Side-chain replacements in a nanobody against a VapC toxin

The target is a bacterial VapC family toxin from a type II toxin-antitoxin system.

Target sequence: MCEAKAQLSALIELLLWWLDDNPALSRAARELIAQPENTIFVSAATMWEIWLKASLGKLRLPAGFEPQLAAAGFESLPVSAAHARHIERLPWLHRDPFDRMLIAQAAVSGLTLLSANSALGAYGRMVHAV

Starting nanobody, numbered sequentially rather than by an antibody scheme: QVQLQESGGGLVQAGGSLRLSCTVSGRIFSFSAMGWFRQAAGKGREFVAAMRWGSGYTYHTDSVKGRFTISKDSAKNTMYLQMNSLKPEDTAVYYCAHGPSFYKVLLEERYDNWGQGTQVTVSS

The two are predicted to dock like this:
């Protein structure tokens, strides 16, 4: 049995909580992100959601957000046509288009999506509620 | 830009204790990593322990778990390594290091500033 590295992607709130050292980030999430064998991916869809919400005034980012994120060294995860194609195969368990893209990416790319929303676990093994 | 200075090394008998200090000049951001590495003569530098500065969350390599404790004094901008139950195989030059984030902290490449090192020698 090989010791597997987890390949994790994160929803917008988990990313922001991690950057802000926010106590809302659960101990389980902190431990998964801290595991030295785990690789954290940040989806272009998550970045799109961040900047869209900021442009609407629905999200205020702390000073230094961009350089802090760059310094973190997370891997980028672009959105591909295969990711978009997979959205059609997802059941309609909820409606958020950014979440559905992240779930599709996790399914297609063999990643585990970390989510603070336990309801997303209904999509399957590719979602880990934290 | 941070600069780091270790102190507290020395000669100690097996079974003894020693506390290393790492004083930092400059701002340490809350999500930055502060780590301890060591290098025994003729060997590569190996990870010992690290801390996420703001929360104080820590990670220790297995060989020192339960014997070494990493801690900090934020007011003094100082990180500590408390080393108990020392063994001759703990003999090494100990380095403190700063990295821009607490992510993949075992990798030397993640750290952007290093102290000059302090010698710890454990006699049998």
């Amino acid at each position: 049995m090989c010791e597997a590295k987890a390949q994790l992607s994160a929803l917008i709130e988990l990313l922001l909580w991690w950057l802000d050292d926010n106590p809302a980030l659960s101990r389980a999430a902190r431990e998964l992100i801290a595991q030295p064998e785990n690789t954290i991916f940040v989806s272009a869809a998550t970045m799109w959601e961040i900047w869209l919400k900021a442009s609407l005034g629905k999200l205020r980012l702390p000073a230094g957000f961009e350089p802090q994120l760059a310094a973190a060294g997370f891997e980028s995860l672009p959105v591909s046509a295969a990711h978009a194609r997979h959205i059609e195969r997802l059941p309609w368990l909820h409606r958020d288009p950014f979440d559905r893209m992240l779930i599709a990416q996790a399914a297609v790319s063999g990643l585990t999506l970390l989510s603070a929303n336990s309801a997303l676990g209904a999509y399957g093994r590719m979602v880990h509620a934290v | 830009q941070v600069q780091l200075q270790e102190s507290g090394g020395g000669l100690v008998q097996a079974g003894g204790s020693l506390r290393l200090s790492c004083t930092v000049s400059g701002r340490i951001f809350s999500f930055s990593a502060m780590g301890w590495f060591r290098q025994a003569a003729g060997k590569g530098r190996e990870f010992v322990a690290a801390m996420r500065w703001g929360s104080g969350y820590t990670y220790h390599t297995d060989s020192v778990k339960g014997r070494f404790t990493i801690s900090k004094d934020s007011a003094k901008n100082t990180m500590y390594l408390q080393m108990n139950s020392l063994k001759p195989e703990d003999t090494a030059v100990y380095y403190c290091a700063h990295g821009p984030s607490f992510y993949k902290v075992l990798l030397e490449e993640r750290y952007d500033n290093w102290g000059q090192g302090t010698q710890v020698t454990v006699s049998s």

All structures here are predicted, and the binding outcomes are computed from them rather than measured.

Q: In the binder's CDR2, G54 only grazes target D21. What does G to I at position 54 do?

A: Predicted binding is essentially unchanged, so the starting design remains the current lead. Isoleucine also just grazes D21, although binder Y59, Y103 and K104 gain contacts with target Q35, I33 and P36, respectively. There seems to be room here, but a hydrocarbon has little to offer an aspartate.

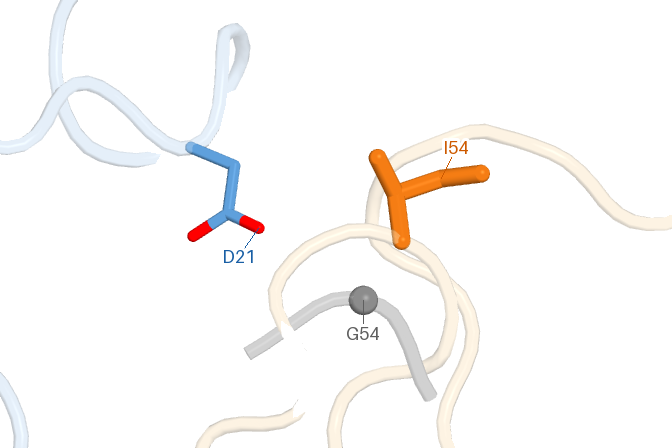
G to I at position 54 beside target D21, with the old residue gray, the new one orange and the target's residues blue. Throughout, dashed lines are the polar contacts of just the one model drawn; a bond that most other predictions lack is treated as absent in the text.

Q: In CDR3, S101 hydrogen-bonds to the backbone of target A72, while Y103 bonds to the backbone of target I40 and lies against I40, G73 and F74. What follows from S to T at position 101 with Y to V at position 103?

A: The variant ranks lower and is dropped. The model cannot place it reliably on the target. Valine lacks tyrosine's reach and hydroxyl, a plausible cause, though threonine may contribute.

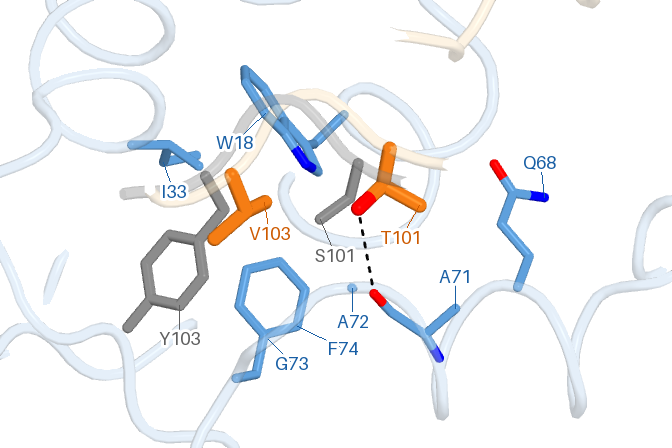
Y to V at position 103 and S to T at position 101, with target residues including A72, G73 and F74.

Q: Binder R52 forms a salt bridge with target D21 and a hydrogen bond to the W18 backbone, close to the like-charged target R30. Binder L106 rests on target P36. How does R to M at position 52 fare with L to G at position 106?

A: Predicted binding is greatly reduced, and neither is kept. No dependable bound arrangement emerges. Methionine cannot form a salt bridge and glycine has no side chain to cover P36, so either loss could be responsible.

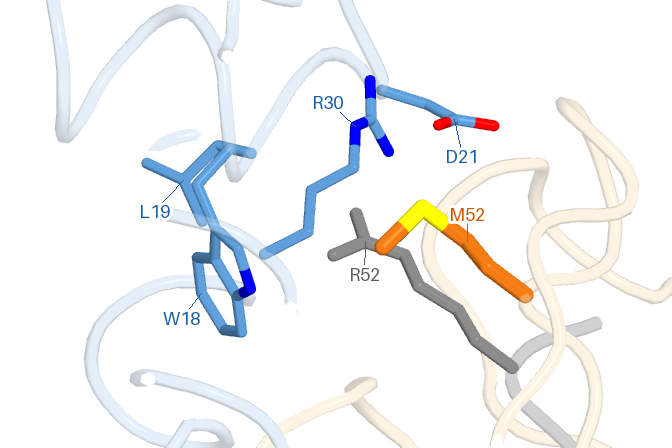
R to M at position 52, with target W18, L19, D21 and R30.

Q: L107 in CDR3 has no consistent contact with the target. What happens with L to N at position 107?

A: This variant ranks far higher and becomes the current lead. Asparagine makes no consistent contact either. Binder R52 is no longer close to target R30, which may ease repulsion, but the contacts do not readily explain so large a gain. An effect on loop shape is possible.

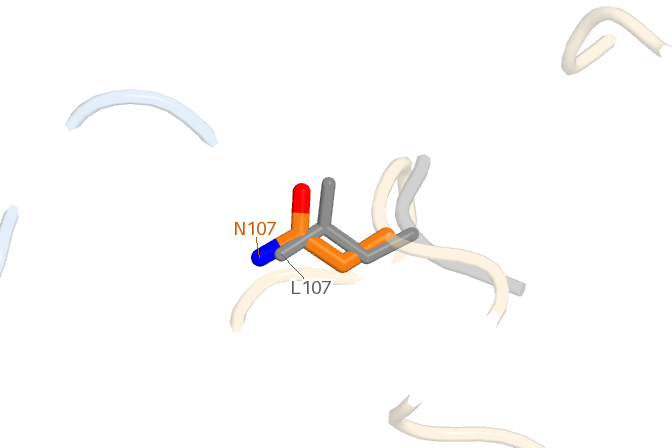
L to N at position 107, with no target residue near enough to draw.

Q: In the current lead, R110 of CDR3 hydrogen-bonds to the backbone of target A71 and A72. What is the effect of R to F at position 110?

A: The replacement is predicted to be very damaging, so arginine stays. The binder's placement becomes uncertain. Arginine can donate hydrogen bonds to the carbonyls exposed at the end of a helix, and phenylalanine's inability to do so is the likely reason.

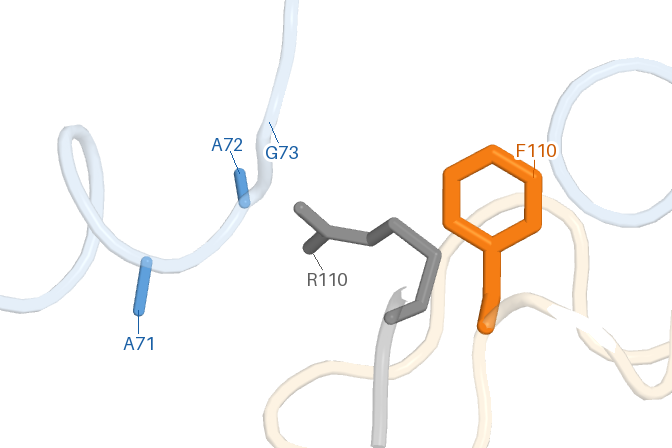
R to F at position 110, with target A71, A72 and G73.

Q: In CDR2, Y57 lies against target R30 and A34, and Y59 against target P36. How does Y to W at position 57 with Y to S at position 59 compare?

A: It is predicted to bind more weakly and is set aside. Tryptophan meets target R27 and R30, while serine has no lasting contact. CDR3 gains contacts with target I33, A34 and P36, but these do not compensate. Losing the ring at 59 may matter, although the two effects cannot be separated.

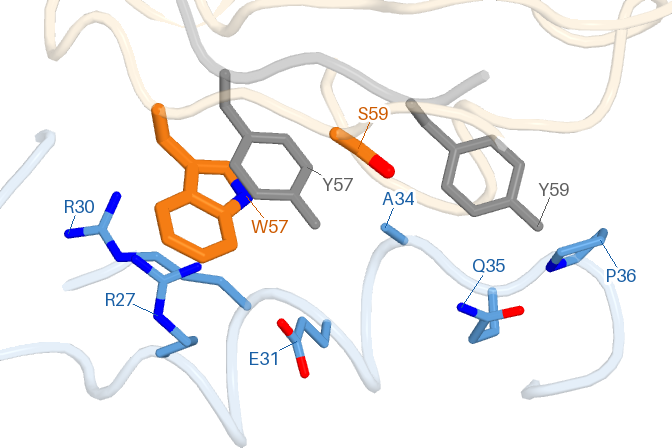
Y to W at position 57 and Y to S at position 59, with target residues including R27, R30, A34 and P36.

Q: In CDR3, P100 brushes target A71 and F102 leans on target A34. What comes of P to N at position 100 with F to L at position 102?

A: By the model, this variant is much less likely to bind, and it is discarded. Its contacts are too uncertain to read. Removing proline may loosen the loop, and leucine may fit differently from the ring it replaces.

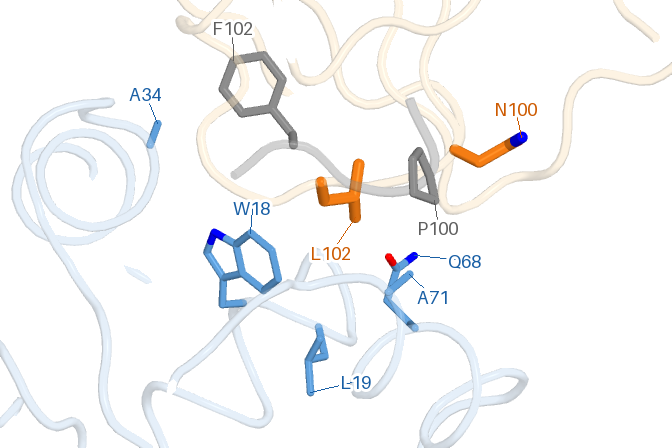
F to L at position 102 and P to N at position 100, with target residues including W18, A34 and A71.

Q: Binder S101 and R110 both hydrogen-bond to the backbone of target A71 and A72. What about S to I at position 101 with R to W at position 110?

A: The pair ranks far lower, and the current lead stands. The model finds no convincing complex. Both replacements put bulky, largely nonpolar groups where polar ones met the target backbone, which probably suits this helix end poorly.

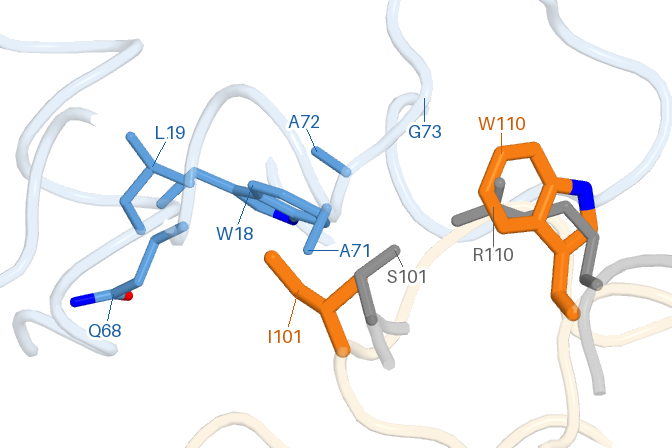
S to I at position 101 and R to W at position 110, with target residues including A71, A72 and G73.

Q: Binder Y57 touches target R30 and A34, while binder P100 just reaches target A71. How does Y to W at position 57 do alongside P to F at position 100?

A: Predicted binding is reduced, so neither is carried forward. Tryptophan covers target R30, E31 and A34, and phenylalanine hardly meets A71. Binder S55 loses its packing against target D21, and binder S101 its bond to A71, suggesting that the larger rings disturb their neighbours.

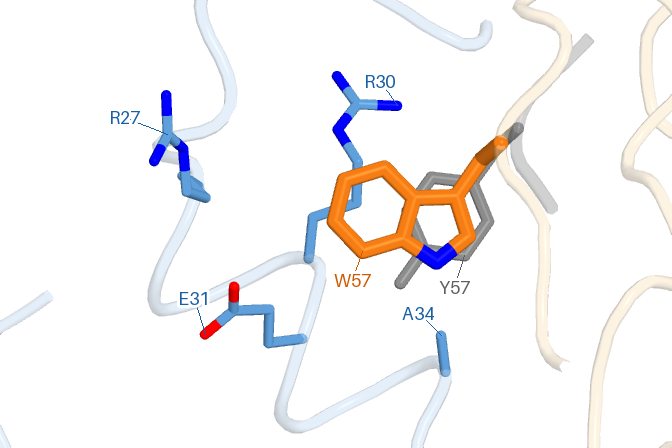
Y to W at position 57, with target R27, R30, E31 and A34.

Q: In CDR3, F102 rests on target A34 and V105 skims target P36. What results from F to P at position 102 with V to A at position 105?

A: The variant is predicted to bind more tightly and becomes the current lead. Proline sits against target W18, and A105 makes a backbone-to-backbone hydrogen bond with A34. Among other shifts, binder Y103 gains packing against W18 as binder R52 loses it, and binder Y57 bonds to target E31. Smaller residues may let the loop settle closer, but this variant cannot apportion the credit.

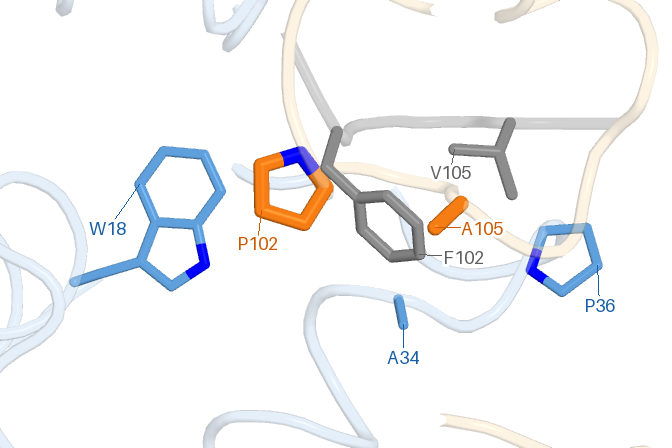
F to P at position 102 and V to A at position 105, with target W18, A34 and P36.

Q: Binder A105 now bonds to target A34 through its backbone. What does A to K at position 105 do?

A: Predicted binding is sharply reduced, and alanine is retained. No trustworthy placement is found. Lysine has the same backbone groups, so the likely trouble is fitting a long, charged side chain where the two chains approach closely.

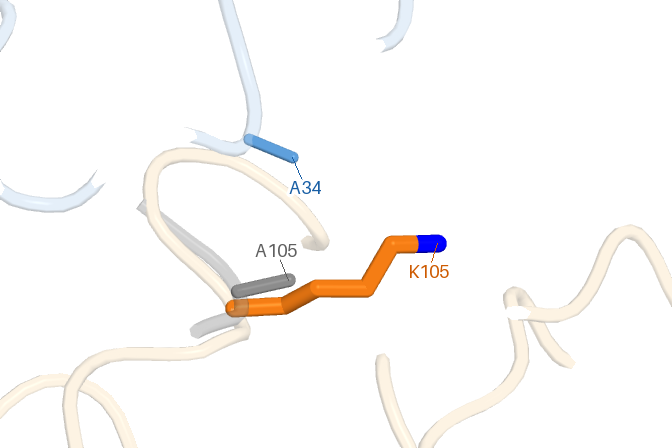
A to K at position 105, beside target A34.

Q: F31 in CDR1 contacts target W18, L19, Q68 and A72, whereas E108 in CDR3 has no regular partner on the target. How does F to I at position 31 fare with E to P at position 108?

A: Together they are predicted to be advantageous, and the variant becomes the current lead. Isoleucine keeps W18 and Q68, and proline has no regular partner either. Binder S55 gains packing against target D21, and binder S101 against W18. A smaller residue at 31 may make room, or proline may steady CDR3; neither is tested alone.

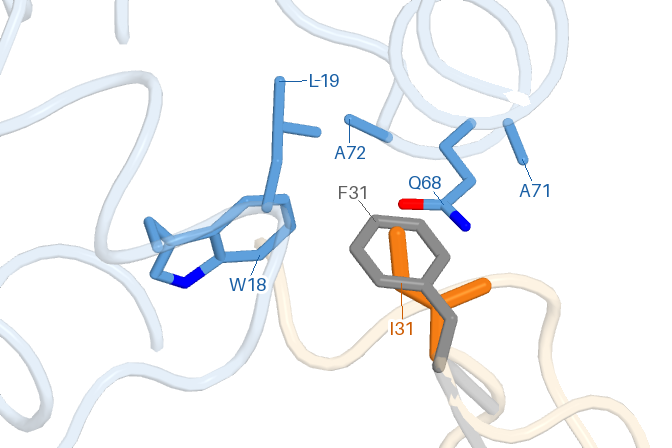
F to I at position 31, with target W18, L19, Q68, A71 and A72.

Q: Binder R52 pairs with target D21 and bonds to the backbone of W18 and L19. Binder L106 covers target A34 and P36 and shares a backbone hydrogen bond with A34. What follows from R to S at position 52 with L to S at position 106?

A: This variant is predicted to bind far more weakly and is dropped. Binder S52 and S30 hydrogen-bond to D21, but the salt bridge and the old residues' backbone bonds are gone, and S106 scarcely reaches P36. Serine seems too short for these roles, though each replacement's share is unknown.

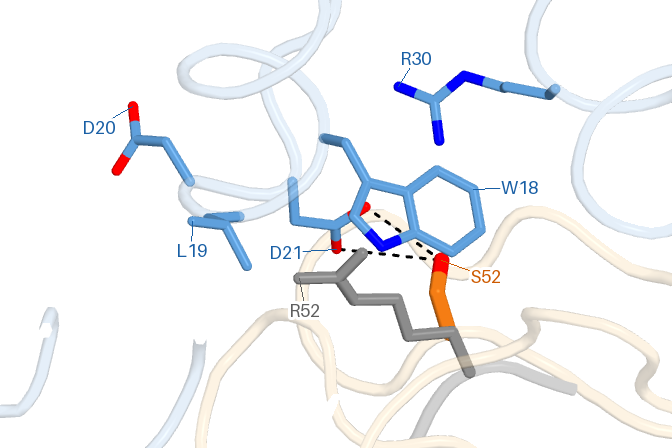
R to S at position 52, with target W18, L19, D20, D21 and R30.

Q: Binder Y57 hydrogen-bonds to target R27 and lies along R30. Binder S101 touches target W18 and A72 and bonds to the A72 backbone. What happens with Y to K at position 57 and S to V at position 101?

A: The variant ranks far lower and is not kept. Lysine still meets R30, bringing positive charges together, and valine keeps the packing without the hydrogen bond. Binder I31 also loses its packing against W18. Repulsion and the missing bonds could both contribute.

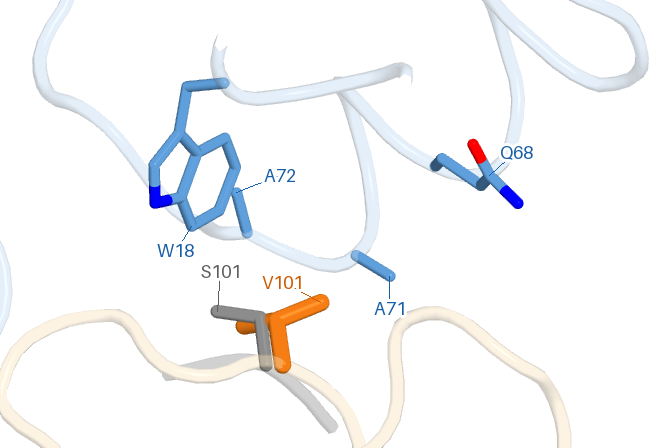
S to V at position 101, with target W18, Q68, A71 and A72.

Q: Binder G54 lightly touches target D21. Binder K104 rests on target P36 and bonds to the backbone of I33, P36 and N38. How does G to S at position 54 with K to R at position 104 compare?

A: It is less likely to bind, by the model, so the current lead stays. Serine adds a hydrogen bond to D21, and arginine keeps lysine's contacts while adding target T39. Binder S55 loses its packing against D21, but the contacts do not clearly explain the decline: extra hydrogen bonds do not guarantee a higher rank.

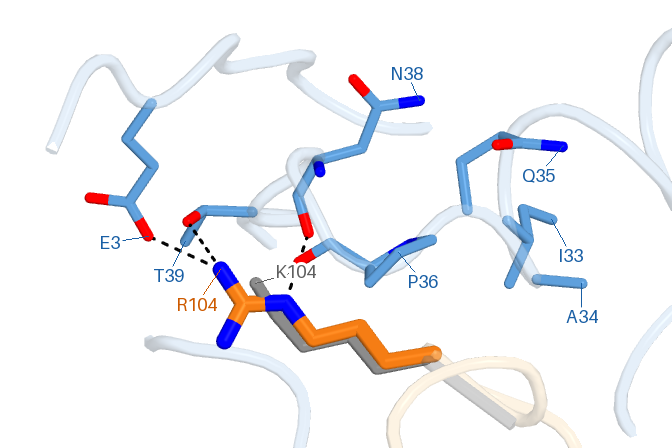
K to R at position 104, with target residues including I33, P36, N38 and T39.

Q: Binder P102 sits against target W18. What is the effect of P to F at position 102, which restores the starting residue?

A: The reversal is predicted to be very damaging, and proline stays. Phenylalanine meets target A34 instead of W18, while binder Y59, S101 and K104 lose contacts with target A34, W18 and N38, respectively. This single replacement shows that proline matters in the current lead, probably by both fitting against W18 and shaping the loop.

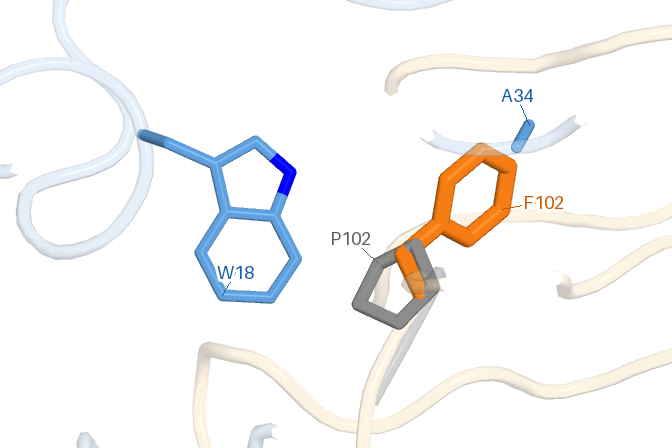
P to F at position 102, with target W18 and A34.

Q: Binder S55 bonds to target D21 through both backbone and side chain. Binder Y103 nestles among target W18, I33, I40, A72, G73 and F74 and bonds to the I40 backbone. What comes of S to A at position 55 with Y to N at position 103?

A: Predicted binding is greatly reduced, and both are discarded. The model settles on no reliable complex. Asparagine probably cannot fill tyrosine's largely nonpolar site, echoing the earlier valine variant, but the lost hydroxyl at 55 may also count.

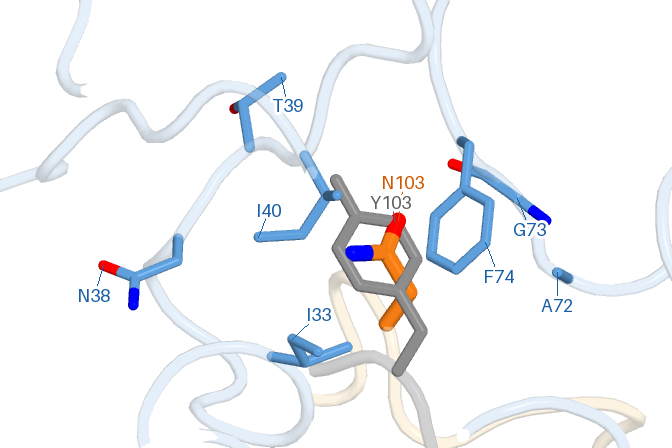
Y to N at position 103, with target residues including I33, I40, G73 and F74.

Q: Binder L106 lies over target A34 and P36, with a backbone hydrogen bond to A34. What does L to F at position 106 do?

A: The variant ranks lower, so leucine is kept. Phenylalanine preserves those contacts and adds target Q35, but binder S55 loses its backbone bond to target D21. The larger ring may shift the binder at the expense of CDR2.

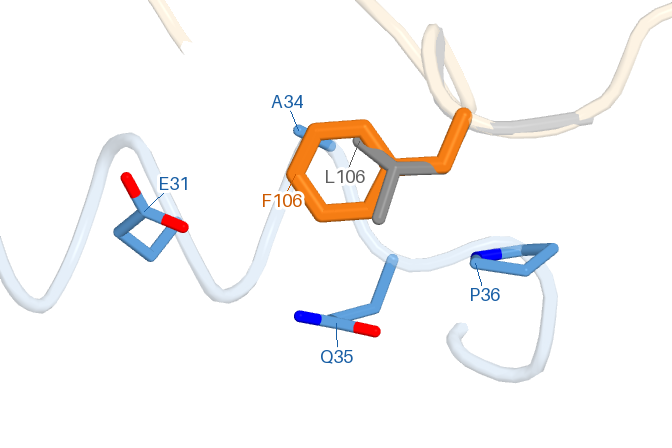
L to F at position 106, with target E31, A34, Q35 and P36.

The best design overall carries F to I at position 31, F to P at position 102, V to A at position 105, L to N at position 107 and E to P at position 108. It ranks far higher than the start, and its interface is predicted with confidence.

Final sequence: QVQLQESGGGLVQAGGSLRLSCTVSGRIFSISAMGWFRQAAGKGREFVAAMRWGSGYTYHTDSVKGRFTISKDSAKNTMYLQMNSLKPEDTAVYYCAHGPSPYKALNPERYDNWGQGTQVTVSS

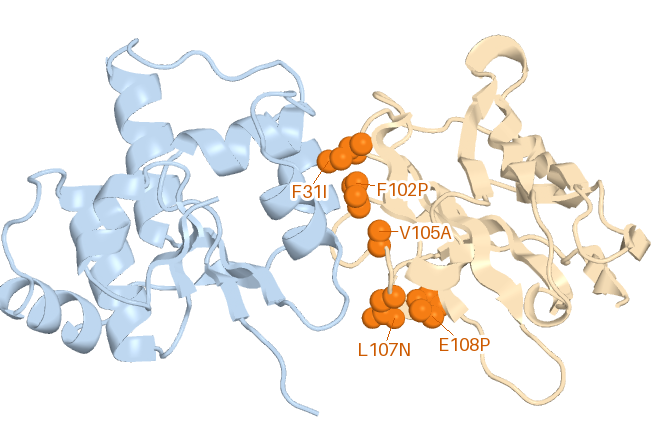
The whole final complex, with the target pale blue, the binder pale orange and the side chains that differ from the start as orange spheres.

Against this target, the predictions favor a closely fitting CDR3. They favor proline at 102 against target W18 and tyrosine at 103 in the nonpolar site around target I33, I40 and F74. Binder K104, a small A105 and a medium-sized L106 run their backbone along target I33 and A34. Asparagine is preferred to leucine at 107; it touches target P36 in the final design, though its benefit appears before that contact does.

Around this core, the predictions favor hydrogen-bond donors, binder S101 and R110, at the backbone of target A72, and binder R52 and S55 at the acidic target D21. Binder Y57 meets target R27 and R30, binder Y59 covers target E31 and A34, and binder I31 meets target W18 and Q68. Support for positions 31, 52, 55, 57, 59, 101, 103, 104 and 108 comes only from paired replacements and is less certain.

The predictions disfavor exchanging those polar anchors for hydrophobic groups, shrinking Y103 or L106, and placing lysine at 57 or 105. Larger side chains that merely add contacts, as at 106, are not expected to help if the rest of the interface has to give way.